# A nanobody interface with phospholipase A2

The target is phospholipase A2 from Gamasina.

Target sequence: MRQVYLLSLLVFLAVVAAQSEGRQGSWYIFPGTKWCGKGNRAKNYDDLGEADDTDRCCRAHDKAPGGIKSGQTVHNITNKFKYTIKTCAADEEFRQCLKNVDSRISRMVGTVFFNVLKAKCYAHGQPQACEKKSWSGCERYYTLQNFPEGWHLYESPHF

Starting nanobody, numbered sequentially: QVQLVESGGGLVQPGGSLRLSCAASGFTSSIALVNWYRQVPGQGLEWVTSIAKDGSTYYADSVKGRFTVSRDNPKSTVSLQMNSLKPEDTGVYYCMALLRDDIGKGHWGQGTQVTVSS

Folding the sequences together gives this model.
Amino acid sequence: MRQVYLLSLLVFLAVVAAQSEGRQGSWYIFPGTKWCGKGNRAKNYDDLGEADDTDRCCRAHDKAPGGIKSGQTVHNITNKFKYTIKTCAADEEFRQCLKNVDSRISRMVGTVFFNVLKAKCYAHGQPQACEKKSWSGCERYYTLQNFPEGWHLYESPHF
Amino acid sequence: QVQLVESGGGLVQPGGSLRLSCAASGFTSSIALVNWYRQVPGQGLEWVTSIAKDGSTYYADSVKGRFTVSRDNPKSTVSLQMNSLKPEDTGVYYCMALLRDDIGKGHWGQGTQVTVSS
């Protein structure tokens, strides 16, 4: 009894330590996916998780052209966030892709990315300012009609 | 820093119930998502359920209808009510928090043992 329990505990501790090191040293990826999160865990382009339809949306988003990596400056936009800022066109395609999948995992990814994180995107257009603020951030934006077009950050619609 | 502590694990017979708690401390207002995972003997880490800051909940198919995740914001706790427990639910249950400003890095608790055995 004690001998078997001790051996089980040692195996358990070894498994927990390996999982803990992996979790501590790797980026979060949404369950059932390999492409949904910071970076990816895919072995190659064709490697998808069990939630393959959601994962295709994330893979396409990851591969979309453009992007401003954390700390990078492109188009006079310096990315101070810890995620890559994608074009607004790429984020909108991502939002629609997730909506079309309409699975439990696609809704989870969409809700977290667009509604909870309120991830920013960039595009060429007139700048926006916050019209209505709450304690959690800006609730409504308006376009500054007296300003010329240029590269700016925007917030995508809610999911 | 966010710190998480799980509690409420134990030994229960099949068909029984347990309620797990995940107590968060530190900068808890920055938590965007809380996940429950379990380490099942002989298997890898398995996602169980998630609750987002907006109150949205998500469940793995294996627990849907039996488990309920909820949040008590004043107490900075997330609870997992587990009903109709089966031997295959046996494992170490972990909560993990993702922060708004660093969603890529998870903050893990130490885990609590759940054993479902006749």

However plausible they look, all structures and binding effects here are computed predictions, not measurements.

## Across the binder's loops

Following A52D, the binder is predicted to bind far more weakly than the starting design, which serves as the template. Ala52 in CDR2 only grazes the target's Val116, and with aspartate no reliable pose emerges. Placing a charge beside that nonpolar side chain probably costs hydration without supplying a partner.

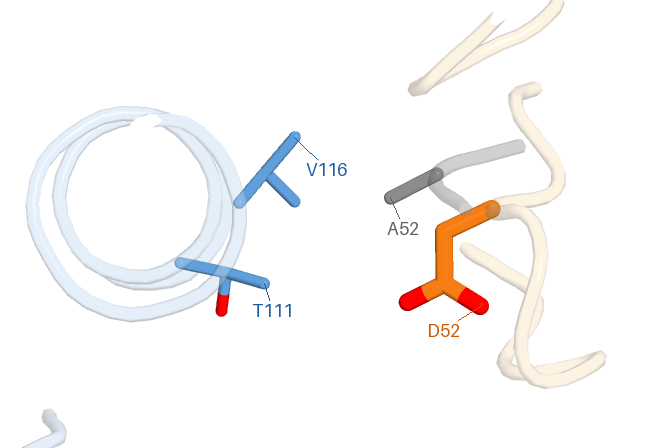
A52D beside the target's Thr111 and Val116, with the old side chain gray, the new one orange and target residues blue. Throughout, dashed lines are the polar contacts of just the one model drawn; some don't hold up in repeat predictions, and the text doesn't count them.

With N35R and G104R, the modelled interface is far worse than the template's. Asn35 in CDR1 lightly touches the target's Tyr28 and Met108, while Gly104 in CDR3 forms a backbone-to-backbone hydrogen bond with Tyr28. The candidate has no dependable pose. Two long, charged side chains may crowd this area, but neither can be blamed individually.

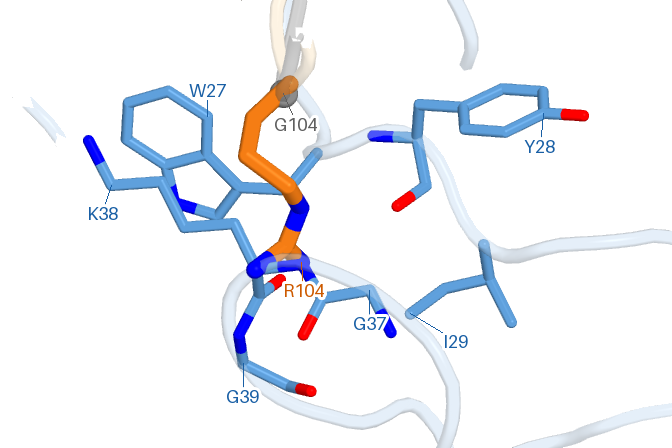
G104R, overlaid on the earlier design's pose, near the target's Trp27, Tyr28, Ile29 and Lys38.

Swap in D102P and the binder is expected to bind much like the template. Asp102 in CDR3 rests against the target's Lys82, whereas proline finds no lasting contact. The pose shifts, bringing the binder's Leu33 and Asn35 against the target's Tyr28, with Asn35 also hydrogen bonding to it. These gains may offset the loss.

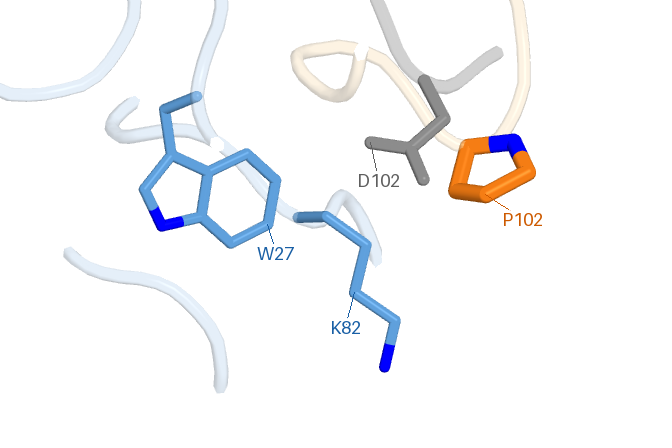
D102P with the target's Trp27 and Lys82.

## CDR2 and the helical face

For the Y58F candidate, predicted affinity rises. Tyr58 in CDR2 lies against the target's Arg107 and Met108 and hydrogen bonds to Thr111. Phenylalanine gives up that bond but packs against all three, suggesting that the ring matters more than the hydroxyl. In CDR3, Arg100 also gains a hydrogen bond to the backbone of the target's Val116. This candidate becomes the template.

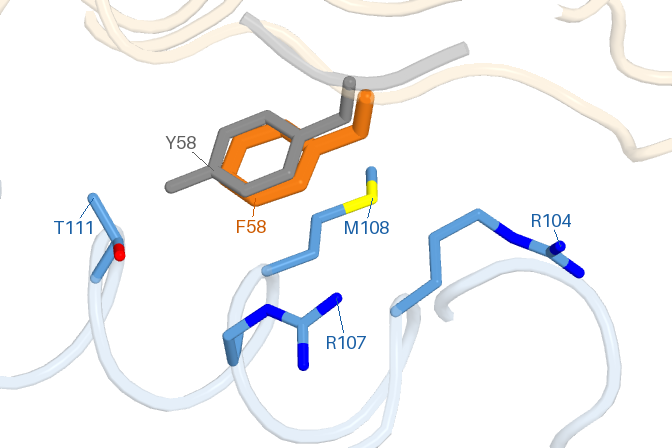
Y58F with the target's Arg104, Arg107, Met108 and Thr111.

The predicted binding verdict on Y59V is essentially steady. Tyr59 in CDR2 hydrogen bonds through its backbone to the target's Arg104, and valine does the same. A main-chain bond needs no particular side chain, which may explain the tolerance.

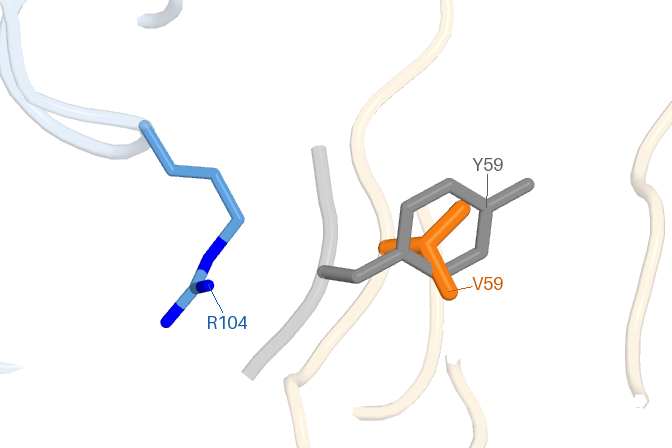
Y59V with the target's Arg104.

Following Y59E, modelled binding is about as strong as before. The backbone bond gives way to a faint contact with the target's Arg104, and no salt bridge forms despite the opposite charges. Even that bond appears dispensable.

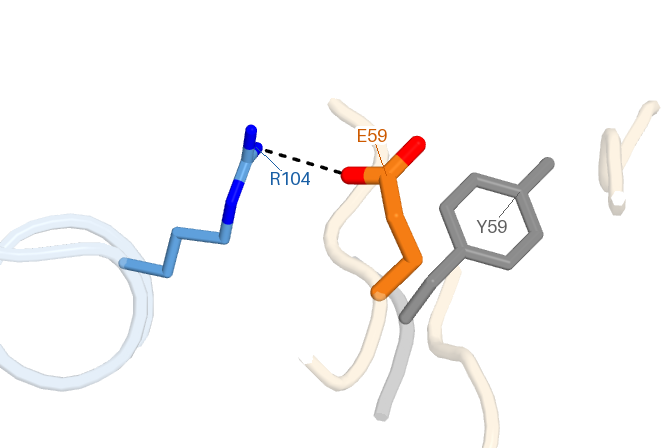
Y59E with the target's Arg104.

With S50P and K105F, the computed interface is much poorer than the template's. Ser50 in CDR2 normally meets the target's Met108, and Lys105 in CDR3 meets its Trp27, but the candidate has no convincing pose. Proline could distort the strand, or phenylalanine could fit badly; their effects are not separated.

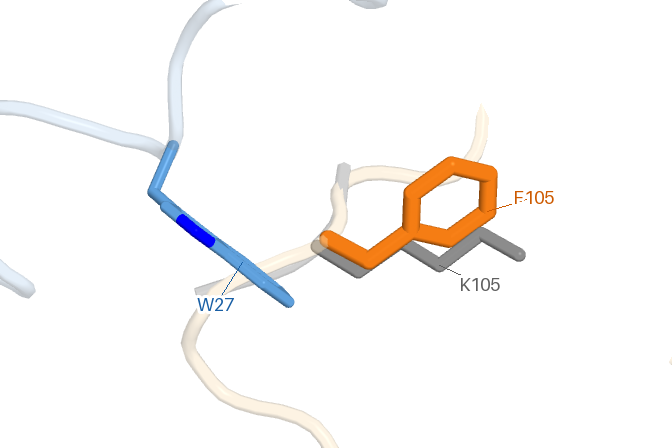
K105F, overlaid on the earlier design's pose, with the target's Trp27.

Swap in Y59R and predicted binding stays close to the template's. Arginine keeps the backbone bond to the target's Arg104. With aromatic, branched, acidic and basic residues faring alike, this side chain seems to contribute little, and Tyr59 stays.

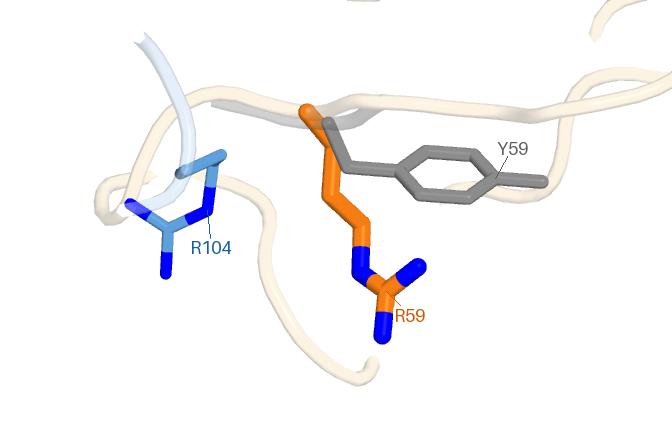
Y59R with the target's Arg104.

For the S50V candidate, expected affinity falls. Valine contacts the target's Met108 just as serine does, but other contacts disappear: the binder's Trp47 leaves Ile105, and its Lys53 and Arg100 both lose Val116. Although valine suits methionine chemically, its branched bulk may hold the surrounding surfaces apart.

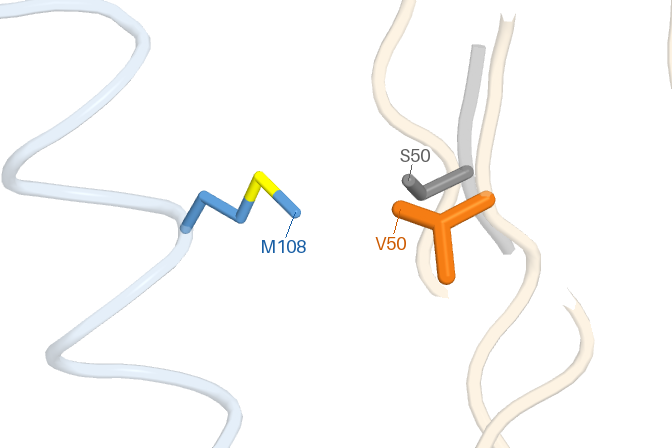
S50V with the target's Met108.

## CDR3 and the target's loops

The predicted verdict on I103R with G104S is much worsened binding. Arginine keeps Ile103's contact with the target's Leu117 and adds Tyr83. Serine keeps the backbone bond to the target's Tyr28 and adds packing against Trp27 and Lys38. However, the pose moves: the binder's Ser50 loses Met108, and its Lys53 trades Val116 for Trp135. The local gains apparently cannot make up for CDR2 slipping.

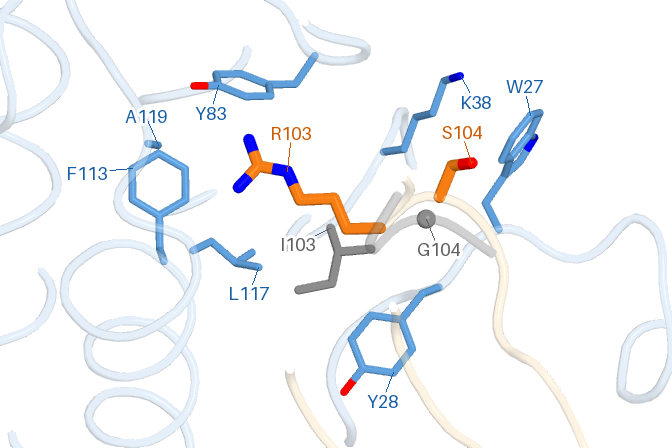
I103R and G104S among the target's Trp27, Tyr28, Lys38, Tyr83 and Leu117.

Following L98V and D102E, the binder is modelled to bind more weakly. In CDR3, valine retains Leu98's contact with the target's Tyr28, while glutamate only brushes the Lys82 that Asp102 leans on. The pose shifts, and the binder's Leu33 and Asn35 engage Tyr28. A similar shift is harmless with D102P, so the shorter valine is a plausible cause, though it is never tested alone.

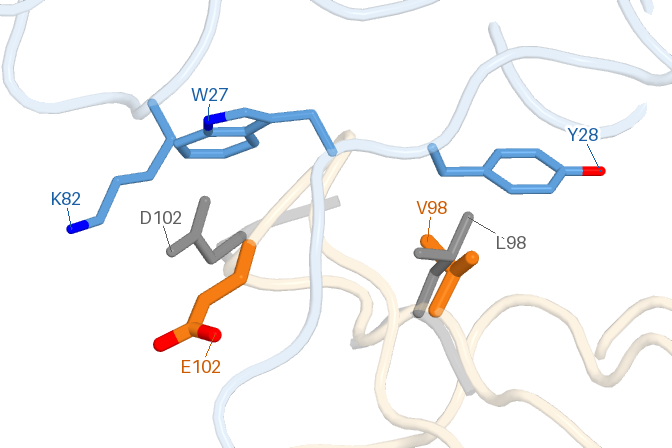
L98V and D102E with the target's Trp27, Tyr28 and Lys82.

## CDR2 from position 54 to 59

With F58V, the predicted interface is far worse than the template's. Phe58 spans the target's Arg107, Met108 and Thr111, whereas valine touches Ile105 and Met108. The binder's Trp47 also loses Ile105, and its Ser50 loses Met108. Hydrophobicity alone seems insufficient here; the helix appears to need a broad ring.

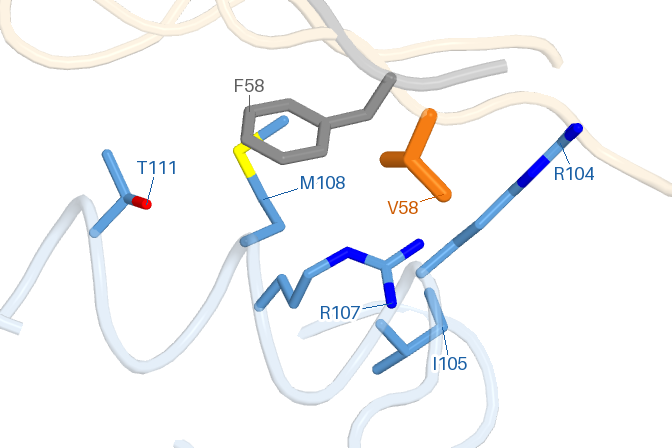
F58V with the target's Arg104, Ile105, Arg107, Met108 and Thr111.

Swap in D54M and the expected result is a much weaker binder. Asp54 skims the target's Thr111, Asn115 and Val116. Methionine reaches Trp135 instead, and the binder's Lys53 loses Val116. Aspartate may help shape the CDR2 turn, but the contacts do not explain so large a drop.

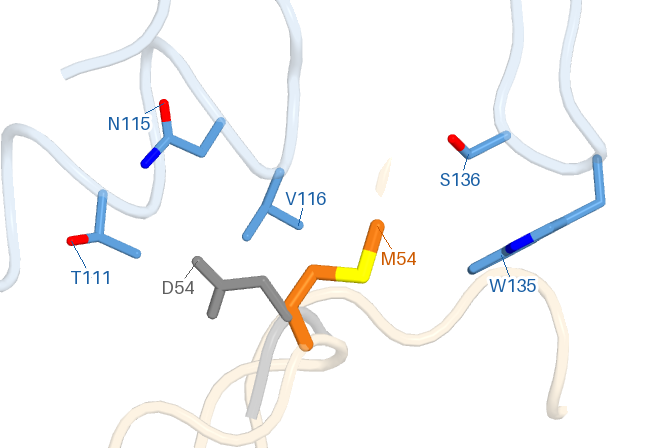
D54M with the target's Thr111, Asn115, Val116 and Trp135.

For the F58D and Y59G candidate, computed affinity falls sharply. No reliable pose remains to replace the ring's packing on the helix or the backbone bond to the target's Arg104. Since position 59 tolerates varied residues and F58V fares badly, losing the ring is the likelier cause, although glycine may also loosen the strand.

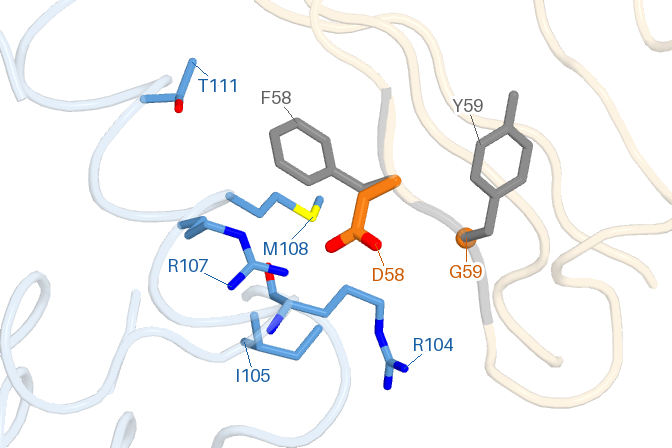
F58D and Y59G, overlaid on the earlier design's pose, with the target's Arg104, Arg107, Met108 and Thr111.

## CDR3 and its neighbors

The predicted verdict on R100L with G104S is improved binding. Leucine exchanges Arg100's hydrogen bond to the backbone of the target's Val116 for nonpolar packing against that residue. Serine again adds the target's Trp27 and Lys38 while preserving the bond to Tyr28. Either change could supply the gain, and both enter the template. Serine's presence here also suggests that I103R drives the earlier pair's decline.

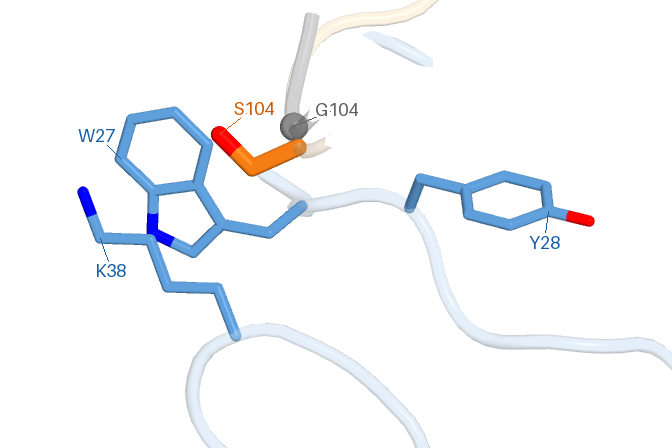
G104S with the target's Trp27, Tyr28 and Lys38.

Following Y59R and L100F, the binder is predicted to bind more weakly than the new template. Arg59 keeps the backbone bond to the target's Arg104, and phenylalanine extends Leu100's contact from Val116 to Leu117 as well. Meanwhile, the binder's Asp54 replaces its Lys53 against Val116. Y59R is neutral on the previous template, so the ring at position 100 is the likelier problem, perhaps through crowding.

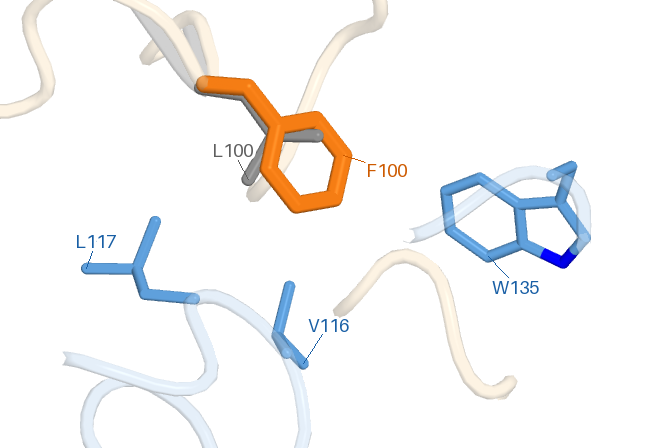
L100F with the target's Val116, Leu117 and Trp135.

With N35Y and L98M, the modelled interface is far worse than the template's. Unlike the lightly engaged Asn35, tyrosine packs against the target's Ile29 and hydrogen bonds to its backbone. Methionine at 98 also meets Ile29, abandoning leucine's partner Tyr28. The binder's Leu33 gains Met108 and its Tyr37 bonds to Tyr28's backbone, but its Asp102 loses Lys82, and its Ser104 loses both Trp27 and the Tyr28 bond. The pair appears to pull CDR3 out of register with the target loop.

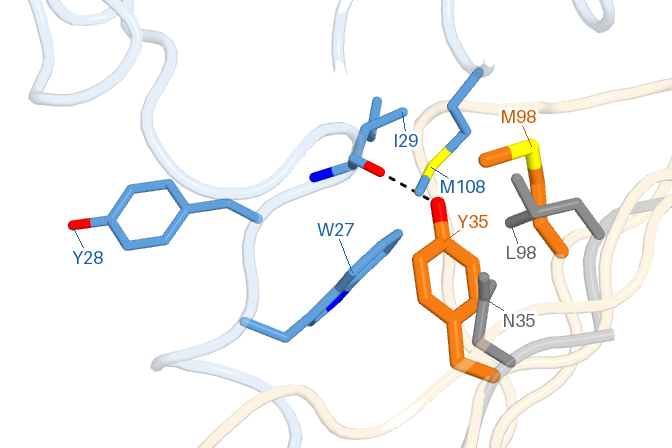
N35Y and L98M with the target's Trp27, Tyr28, Ile29 and Met108.

## What this target wants

The best design carries Y58F, R100L and G104S. It has a confidently modelled interface and is predicted to bind far better than the start.

Final sequence: QVQLVESGGGLVQPGGSLRLSCAASGFTSSIALVNWYRQVPGQGLEWVTSIAKDGSTFYADSVKGRFTVSRDNPKSTVSLQMNSLKPEDTGVYYCMALLLDDISKGHWGQGTQVTVSS

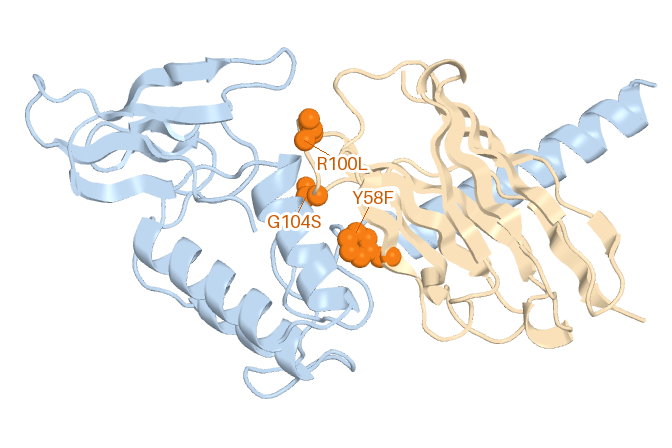
The final complex, with the target pale blue, the binder pale orange and side chains that differ from the start as orange spheres.

On the target's helical face, the predictions favor an aromatic ring at binder position 58, preferably phenylalanine, covering Arg107, Met108 and Thr111. A small serine at 50 suits Met108. The framework contributes too: Trp47 lies against the target's Pro31, Arg104, Ile105 and Met108, and Asp61 forms a salt bridge with Arg104. The side chain at binder position 59 is comparatively free.

Around the target's Val112, Val116 and Leu117, the favored binder has aliphatic residues at 33, 100 and 103, with Lys53 resting against Val116. At the target's Trp27 and Tyr28, it keeps Met96 and Leu98 against the tyrosine and a small residue at 104 making the backbone bond. Serine there also reaches Trp27 and Lys38.

The predictions argue against aspartate at binder position 52, methionine at 54, valine at 50 and losing the ring at 58. On evidence from paired changes only, they also discourage bulky residues at 35, phenylalanine at 100, arginine at 103 and replacing Leu98. New local contacts are a poor trade when they loosen the binder's hold on the target's Met108, Val116 or Tyr28.